Refining a nanobody against a death-on-curing family toxin

The starting design is a 124-residue nanobody modelled against a type II toxin-antitoxin system toxin of the death-on-curing family, from Planctomycetota. None of these binders has been made or tested, and all structures and binding effects are predictions.

Target sequence: MGIELVLWIHAESIARFGGSEGVRDAGLLASALERPKHRWALAPEPPSIGRLAAAYAFGIARNHPFTDGNKRTAFVVCFAFLARNGWRVEAEPEELYDVFLGLAEGRVDEESLERWLASRLRPHASP

Starting nanobody: QVQLVESGGGLVQPGGSLRLSCAASGFISNILTMAWFRQAPGKEREGVSWLLWRFGDTTYVDSVKDRFTISRHNANNTVYLQMNMLKPEDTAIYYCAAEDLSYLGLPGNEYDYWGQGTQVTVSS

In silico complex, binder last:
């Protein structure tokens, strides 16, 4: 996912659901978006889609690159990445919210998020 | 791939209440945002309320804030719009709409899926 789409997702989230606009730290945003690229580049085999999605979500939620809406943006970026690659996440709504809250609060790490996703990923149109 | 069906519209007196329903079916796991829009005669369609489907955040246009409440019923994949303290200026066709995660940031300003609309008329 490119920086332009991530910035659009954040801006739309703020415009629609409120919060302070803007990028708090452009370096931390760039670092967050490089995280999945490093996962892909350093792996001897292509990493799973869940590993890449977890890297996006963790980078945004923990690097806190935006003034506001970092948890919400992490969620949308993660799920948009999965959806655009043909995957949906099957989870109860309360469980989903708790996982992303835990990510933002530091209770859920990147590896835990990857495992949570891996057990819940389903193809969009698989028989 | 997503179908939206509204119900619950009707005629009410000023100060009255209505509850609109929007039932979603199909690939609903890809829905990012469920929203209510309305279009009064001779006016452009305007957004009324938004719900971040999987995350739960809600927001409202200022003119309906504190009078309207958007909510979700998880068991039947239905979004509700509870409309209280209705005014004649709330008279419009109300549309349910949904934004798909797969199409974010693509050209176009409109939501990806739309219902047929339900009429709300507030008259004394």
């Amino acid at each position: 996912m490119g920086i332009e789409l991530v910035l659009w997702i954040h801006a739309e989230s703020i415009a629609r659901f409120g919060g302070s606009e803007g990028v708090r730290d452009a370096g931390l945003l760039a670092s967050a978006l490089e995280r999945p690229k490093h996962r892909w580049a350093l792996a001897p085999e292509p990493p799973s889609i869940g590993r890449l999605a977890a890297a996006y979500a963790f980078g945004i939620a923990r690097n806190h690159p935006f003034t506001d809406g970092n948890k919400r943006t992490a969620f949308v970026v993660c799920f948009a990445f999965l959806a655009r690659n043909g995957w949906r996440v099957e989870a109860e709504p309360e469980e989903l919210y708790d996982v992303f809250l835990g990510l933002a609060e530091g209770r859920v790490d990147e590896e835990s998020l990857e495992r949570w996703l891996a057990s819940r990923l389903r193809p969009h149109a698989s028989p | 791939q997503v179908q939206l069906v509204e119900s619950g519209g009707g005629l009410v007196q000023p100060g009255g209440s209505l509850r609109l329903s929007c039932a979603a079916s199909g690939f609903i796991s890809n829905i990012l945002t469920m929203a209510w829009f309305r279009q009064a005669p001779g006016k452009e369609r305007e957004g009324v309320s938004w719900l971040l489907w999987r995350f739960g955040d809600t927001t409202y246009v200022d003119s309906v804030k504190d009078r309207f409440t958007i909510s979700r019923h998880n068991a039947n994949n239905t979004v509700y719009l509870q409309m209280n303290m209705l005014k004649p200026e709330d008279t419009a066709i109300y549309y349910c709409a949904a934004e798909d995660l797969s199409y974010l940031g693509l050209p176009g300003n409109e939501y990806d899926y739309w219902g047929q609309g339900t009429q709300v008329t507030v008259s004394s």

Numbering runs sequentially along each chain, not by an antibody scheme, and residues belong to the binder unless assigned to the target.

The nanobody rests all three CDR loops on a largely helical surface. In CDR1, F27, S29 and N30 lie near target R88 and H124, and L32 touches target V76. In CDR2, W50 and T59 cover target R16 and F17, D57 forms a salt bridge with target R72, and F55 sits among target K71, R72, F75, Y97 and F100. In CDR3, E99 pairs with target R16, L101 meets target F79 and A80, and L104 leans on target W8 and I9.

1. I28T, S29A and R54L likely make the binder neither tighter nor looser than the starting design. Position 28 has no lasting contact either way, and A29 touches target R88 as serine does. Leucine at 54 gives up arginine's hydrogen bond to the target V89 backbone but extends from target F75 to F79 and L96, perhaps an even trade. The starting design stays.

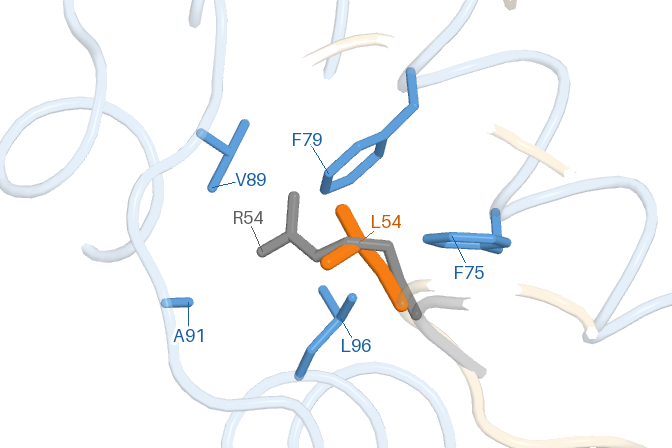
R54L near target F75, F79, V89 and L96, with the old side chain in gray, the new one in orange and target residues in blue. In every panel, a dashed line is a polar contact in that particular model; some don't hold up in repeat predictions, and the text doesn't count them.

2. Introduced into the starting design, R54P and S102D are a predicted setback for binding. P54 lies against target F75 and L96 without the bond to V89, and D102 gains a hydrogen bond to target H124. However, the nanobody shifts, and F27, S29 and N30 lose contacts with target H124 and R88. That loss along CDR1 may outweigh the gains, and neither substitution is kept.

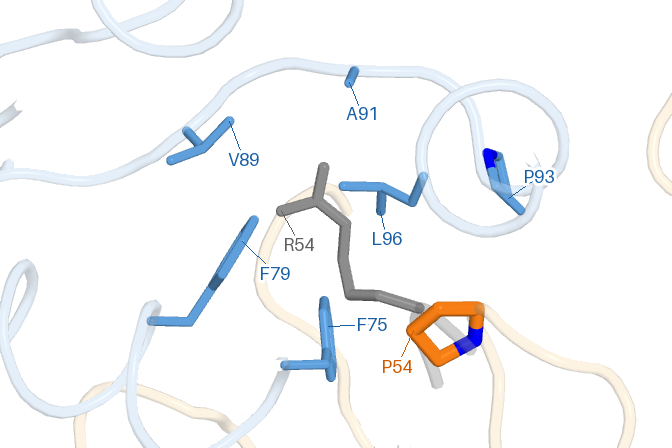
R54P near target F75, V89 and L96.

3. For the candidate with D57Y and S102T, predicted affinity is far lower than for the starting design. The model cannot place it reliably, so its contacts are unknown. Tyrosine removes the CDR2 charge that pairs with target R72, a likelier cause than the change at S102, which only grazes the target.

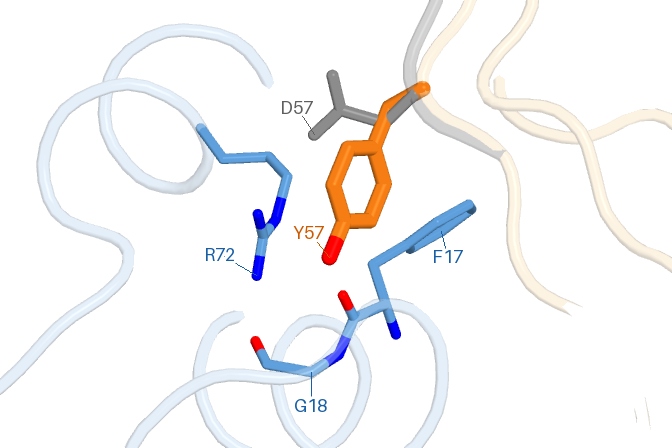
D57Y near target F17 and R72, with the variant laid onto the earlier design's pose.

4. W53Y, R54P and L104V likely make the binder tighter than the starting design. Y53 reaches target P93, whereas tryptophan has no stable contact, and P54 rests on target F75. The shorter V104 leaves target W8 but keeps target I9 and the backbone hydrogen bond to target R84. Proline may stiffen CDR2, but it also appears in candidate 2 and cannot take the credit alone. All three carry forward into the best design so far.

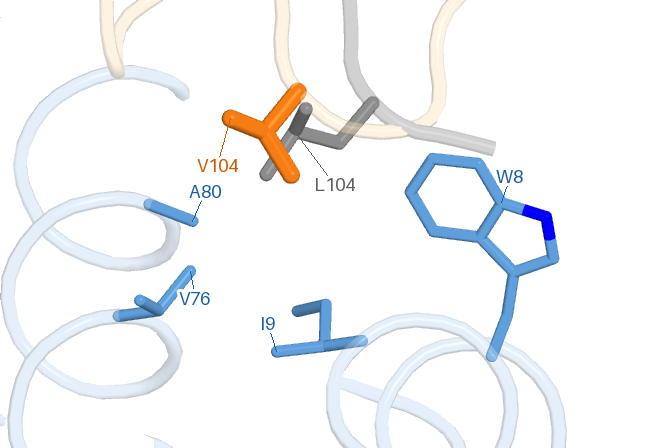
L104V near target W8, I9, V76 and A80.

5. Added to that design, L52S and S102D are an expected improvement for binding. The smaller S52 stays against target F17 while no longer pressing on target R72. D102 keeps serine's hydrogen bond to target H124 and adds a salt bridge to target R88, which D100 now also engages. Two carboxylates around one arginine plausibly anchor CDR3, an arrangement not seen with S102D in candidate 2. Both substitutions are kept.

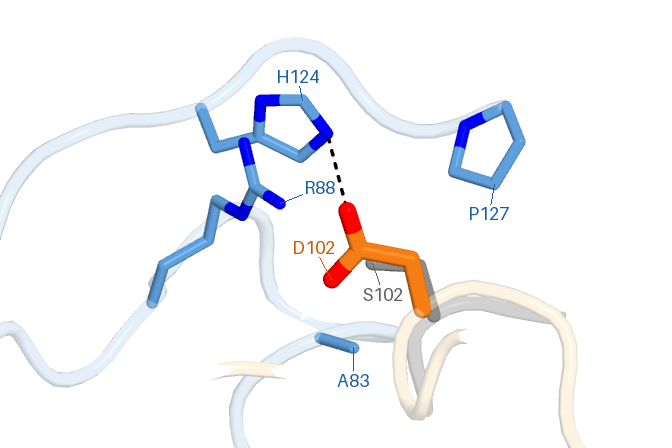
S102D near target A83, R88, H124 and P127.

6. With D57Q, L101M and Y103I, predicted affinity falls far below that of the best design so far, and no dependable pose emerges. Glutamine cannot supply the charge facing target R72. The candidate also disturbs L101, which fits against target F75, V76 and F79, and Y103, which touches target P127. Any of these could matter.

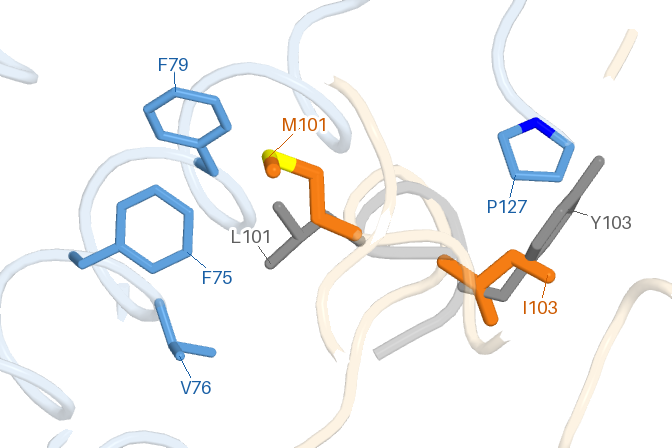
L101M and Y103I near target F75, V76, F79 and P127, with the variant laid onto the earlier design's pose.

7. S52H, G105K and L106S likely make the binder much looser than the best design so far. H52 still meets target F17, K105 only brushes target W8, and S106 loses leucine's contact with target P127. The D100 salt bridge to target R88 and the D102 hydrogen bond to target H124 also disappear, suggesting that CDR3 is unsettled.

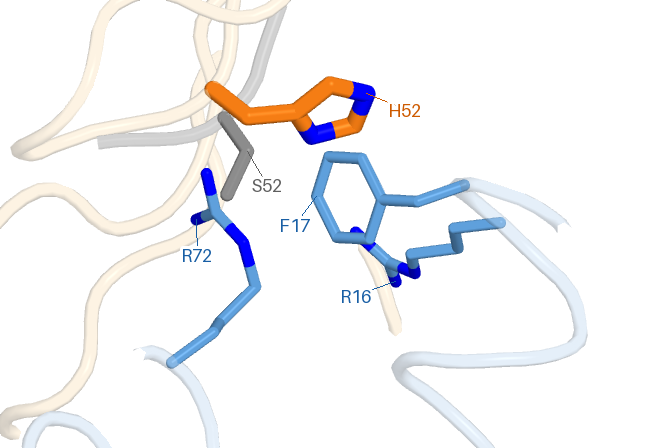
S52H near target R16, F17 and R72.

8. Introduced into the best design so far, N30F and G105W are a large predicted setback. F30 leaves target R88 for target V89, A91, P93 and L96, while W105 covers target A80, A83 and R84, where glycine scarcely meets the surface. Yet F27, P54 and D57 lose contacts with target E90, L96 and F17, respectively. The large rings may win their packing by displacing other parts of the interface.

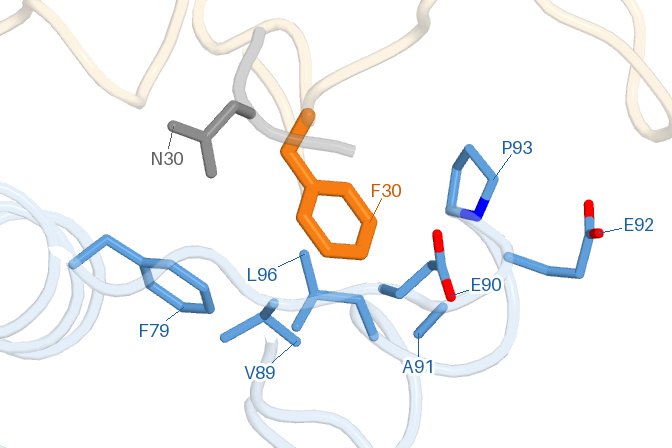
N30F near target V89, A91, P93 and L96.

9. For L51I with D57I, modelled affinity is far lower than for the best design so far, and the binder finds no convincing placement. L51 hardly touches target F17, so suspicion falls mainly on position 57, where a branched hydrocarbon replaces the carboxylate paired with target R72.

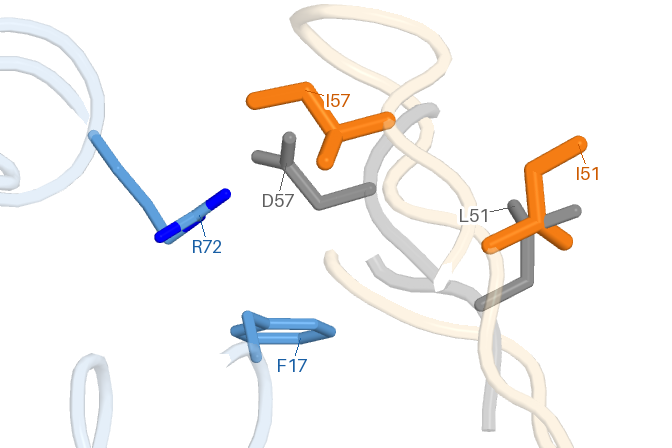
D57I and L51I near target F17 and R72.

10. Y53A, F55S and D57T likely make the binder far looser than the best design so far, with no reliable pose. Alanine removes the ring that touches target P93, and serine is too small to fill F55's place among target K71, R72, Y97, F100 and L101. Threonine is another uncharged replacement for D57. The three effects cannot be separated.

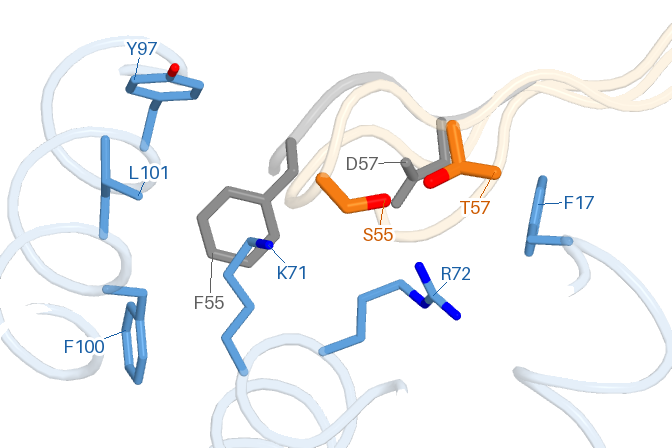
F55S and D57T near target F17, K71, R72, Y97 and F100, with the variant laid onto the earlier design's pose.

11. Placed in the best design so far, T58N and T59S are an expected setback for binding. N58 loses a marginal contact with target F17. S59 hydrogen-bonds to the target R16 backbone but lacks threonine's packing on target R16 and F17, so the missing methyl group may matter. CDR1 also loses contacts with target R88 and E90.

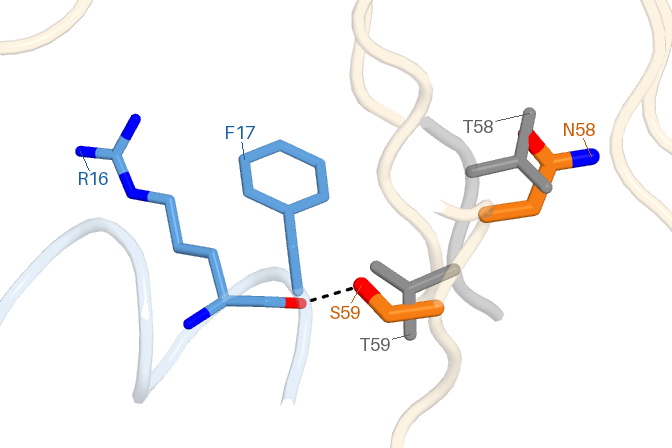
T59S and T58N near target R16 and F17.

12. With E99Q and Y111F, predicted affinity is higher than for the best design so far. Q99 gives up the salt bridge to target R16, and F111 loses tyrosine's faint contact with the same residue. These losses do not explain the gain. One possibility is that a charge and a hydroxyl cost more to strip of water than they repay here. Both substitutions carry forward, and in this design E110 pairs with target R16.

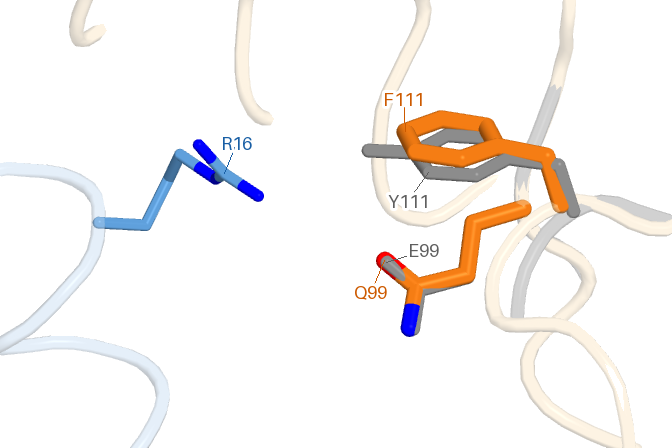
E99Q and Y111F near target R16.

13. N30R, W50Y and D102Y likely make the binder looser than the best design so far. Y50 covers target R16 and F17 as tryptophan does. R30 leaves target R88, perhaps repelled by its charge, and hydrogen-bonds to target H124. Y102 moves against target A83 and R84, surrendering aspartate's bonds to target R88 and H124. With F27 and S29 also losing contacts, a weaker hold around target R88 is a plausible cause.

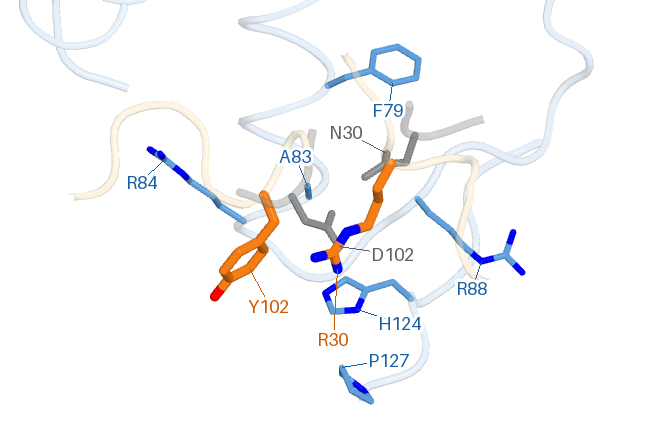
D102Y and N30R near target A83, R84, R88 and H124.

14. Introduced into the best design so far, L32I, D100F and Y113D are a major predicted setback. I32 keeps target F75 and gains a backbone hydrogen bond to target R72, but loses target V76. Phenylalanine at 100 removes a salt bridge to target R88 and finds nothing in return. D113 does not take over that bridge, although tyrosine there lies near the same arginine. Both charge pairing and hydrophobic fit appear to suffer.

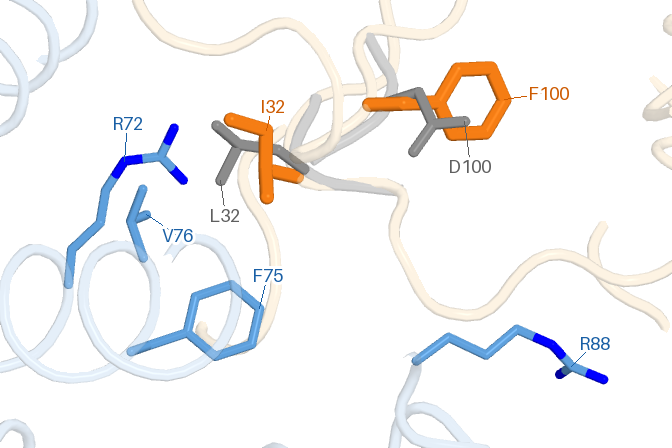
L32I and D100F near target R72, F75, V76 and R88.

15. For P54F with F55N, expected affinity is far lower than for the best design so far, and the model settles on no trustworthy pose. A bulky ring replaces the proline on target F75 and L96. Next to it, a small polar amide replaces the ring against target K71, Y97, F100 and L101. As with serine in candidate 10, that hydrophobic site is probably left unfilled.

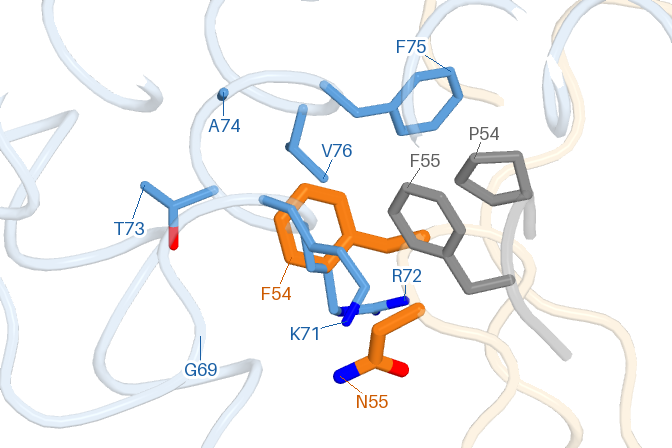
P54F and F55N near target K71, R72 and F75, with the variant laid onto the earlier design's pose.

16. Y53D, G105P and L106Y likely make the binder much looser than the best design so far. D53 retains the backbone hydrogen bond that Y53 now makes to target R72. P105 meets target W8, and Y106 trades target P127 for a hydrogen bond to target R84. These local changes look mild, but F27 and S29 lose their hold around target R88 and E90. Replacing glycine may force an unfavorable turn on CDR3.

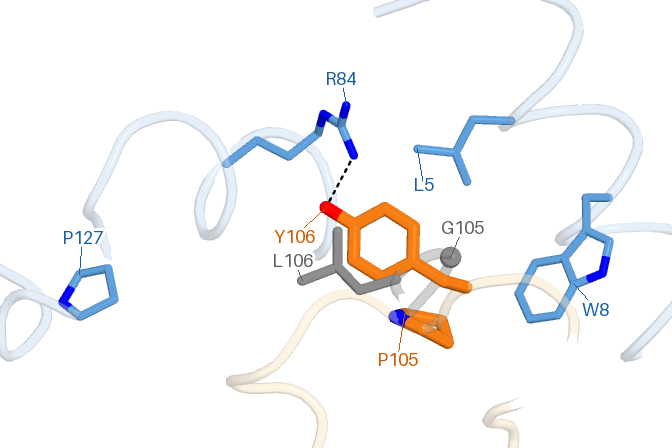
G105P and L106Y near target W8, R84 and P127.

17. Added to the best design so far, S52R and E110Q are a large expected setback. R52 still touches target F17 but loses the hydrogen bond that serine now makes to target R72, and brings a like charge to that area. Q110 removes an unfavorable approach to target E12, but also the salt bridge to target R16. The pose shifts and CDR1 contacts are lost, possibly because of crowding at 52.

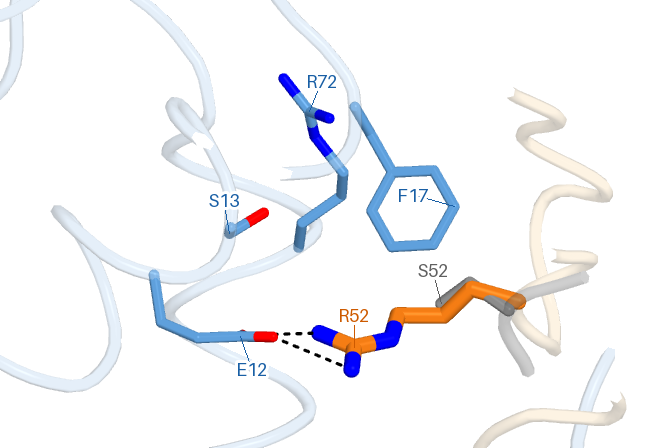
S52R near target E12, F17 and R72.

18. With W50Y, P54L and Y103L, predicted affinity is far lower than for the best design so far. Y50 preserves the contacts with target R16 and F17, L54 adds target P93 and Y97, and L103 loses target P127. The nanobody shifts, pulling F27 and S29 off target R88 and E90. Leucine at 54 is part of a neutral result in candidate 1, so its effect may depend on its neighbors.

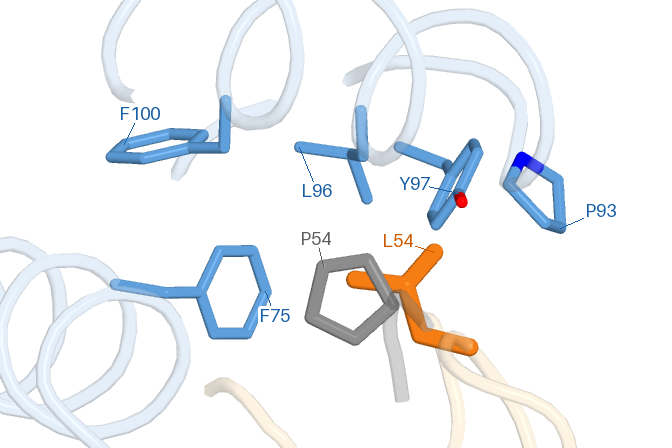
P54L near target F75, P93, L96 and Y97.

The overall best is candidate 12, carrying L52S, W53Y, R54P, E99Q, S102D, L104V and Y111F. It has a confidently modelled interface and is predicted to bind far better than the starting design.

Final nanobody: QVQLVESGGGLVQPGGSLRLSCAASGFISNILTMAWFRQAPGKEREGVSWLSYPFGDTTYVDSVKDRFTISRHNANNTVYLQMNMLKPEDTAIYYCAAQDLDYVGLPGNEFDYWGQGTQVTVSS

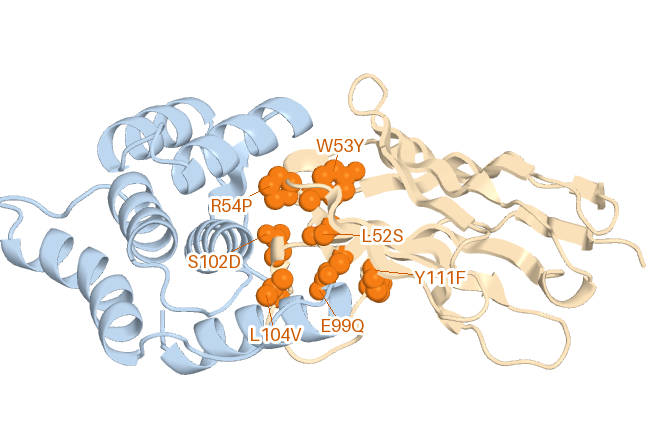
The whole final complex, with the target in pale blue, the binder in pale orange and side chains that differ from the start as orange spheres.

Because every candidate combines substitutions, preferences at single positions are inferences. The predictions favor a hydrophobic center, with phenylalanine at 55 against target Y97 and F100, and L32, P54 and L101 around target F75. They favor aspartates at 100 and 102 for target R88, and E110 facing target R16. Beside target F17 and R72, they favor a small polar residue at 52 and aspartate at 57, with W50 and T59 covering target R16 and F17. Every candidate replacing D57 loses a reliable pose, although its salt bridge is absent from the final model. Elsewhere in CDR3, neutral Q99 and F111, compact V104 and glycine at 105 suit the modelled fit.

The predictions argue against bulk at 30, 52 or 105, small polar residues at 55, and new packing that pulls CDR1 away from target R88 and E90.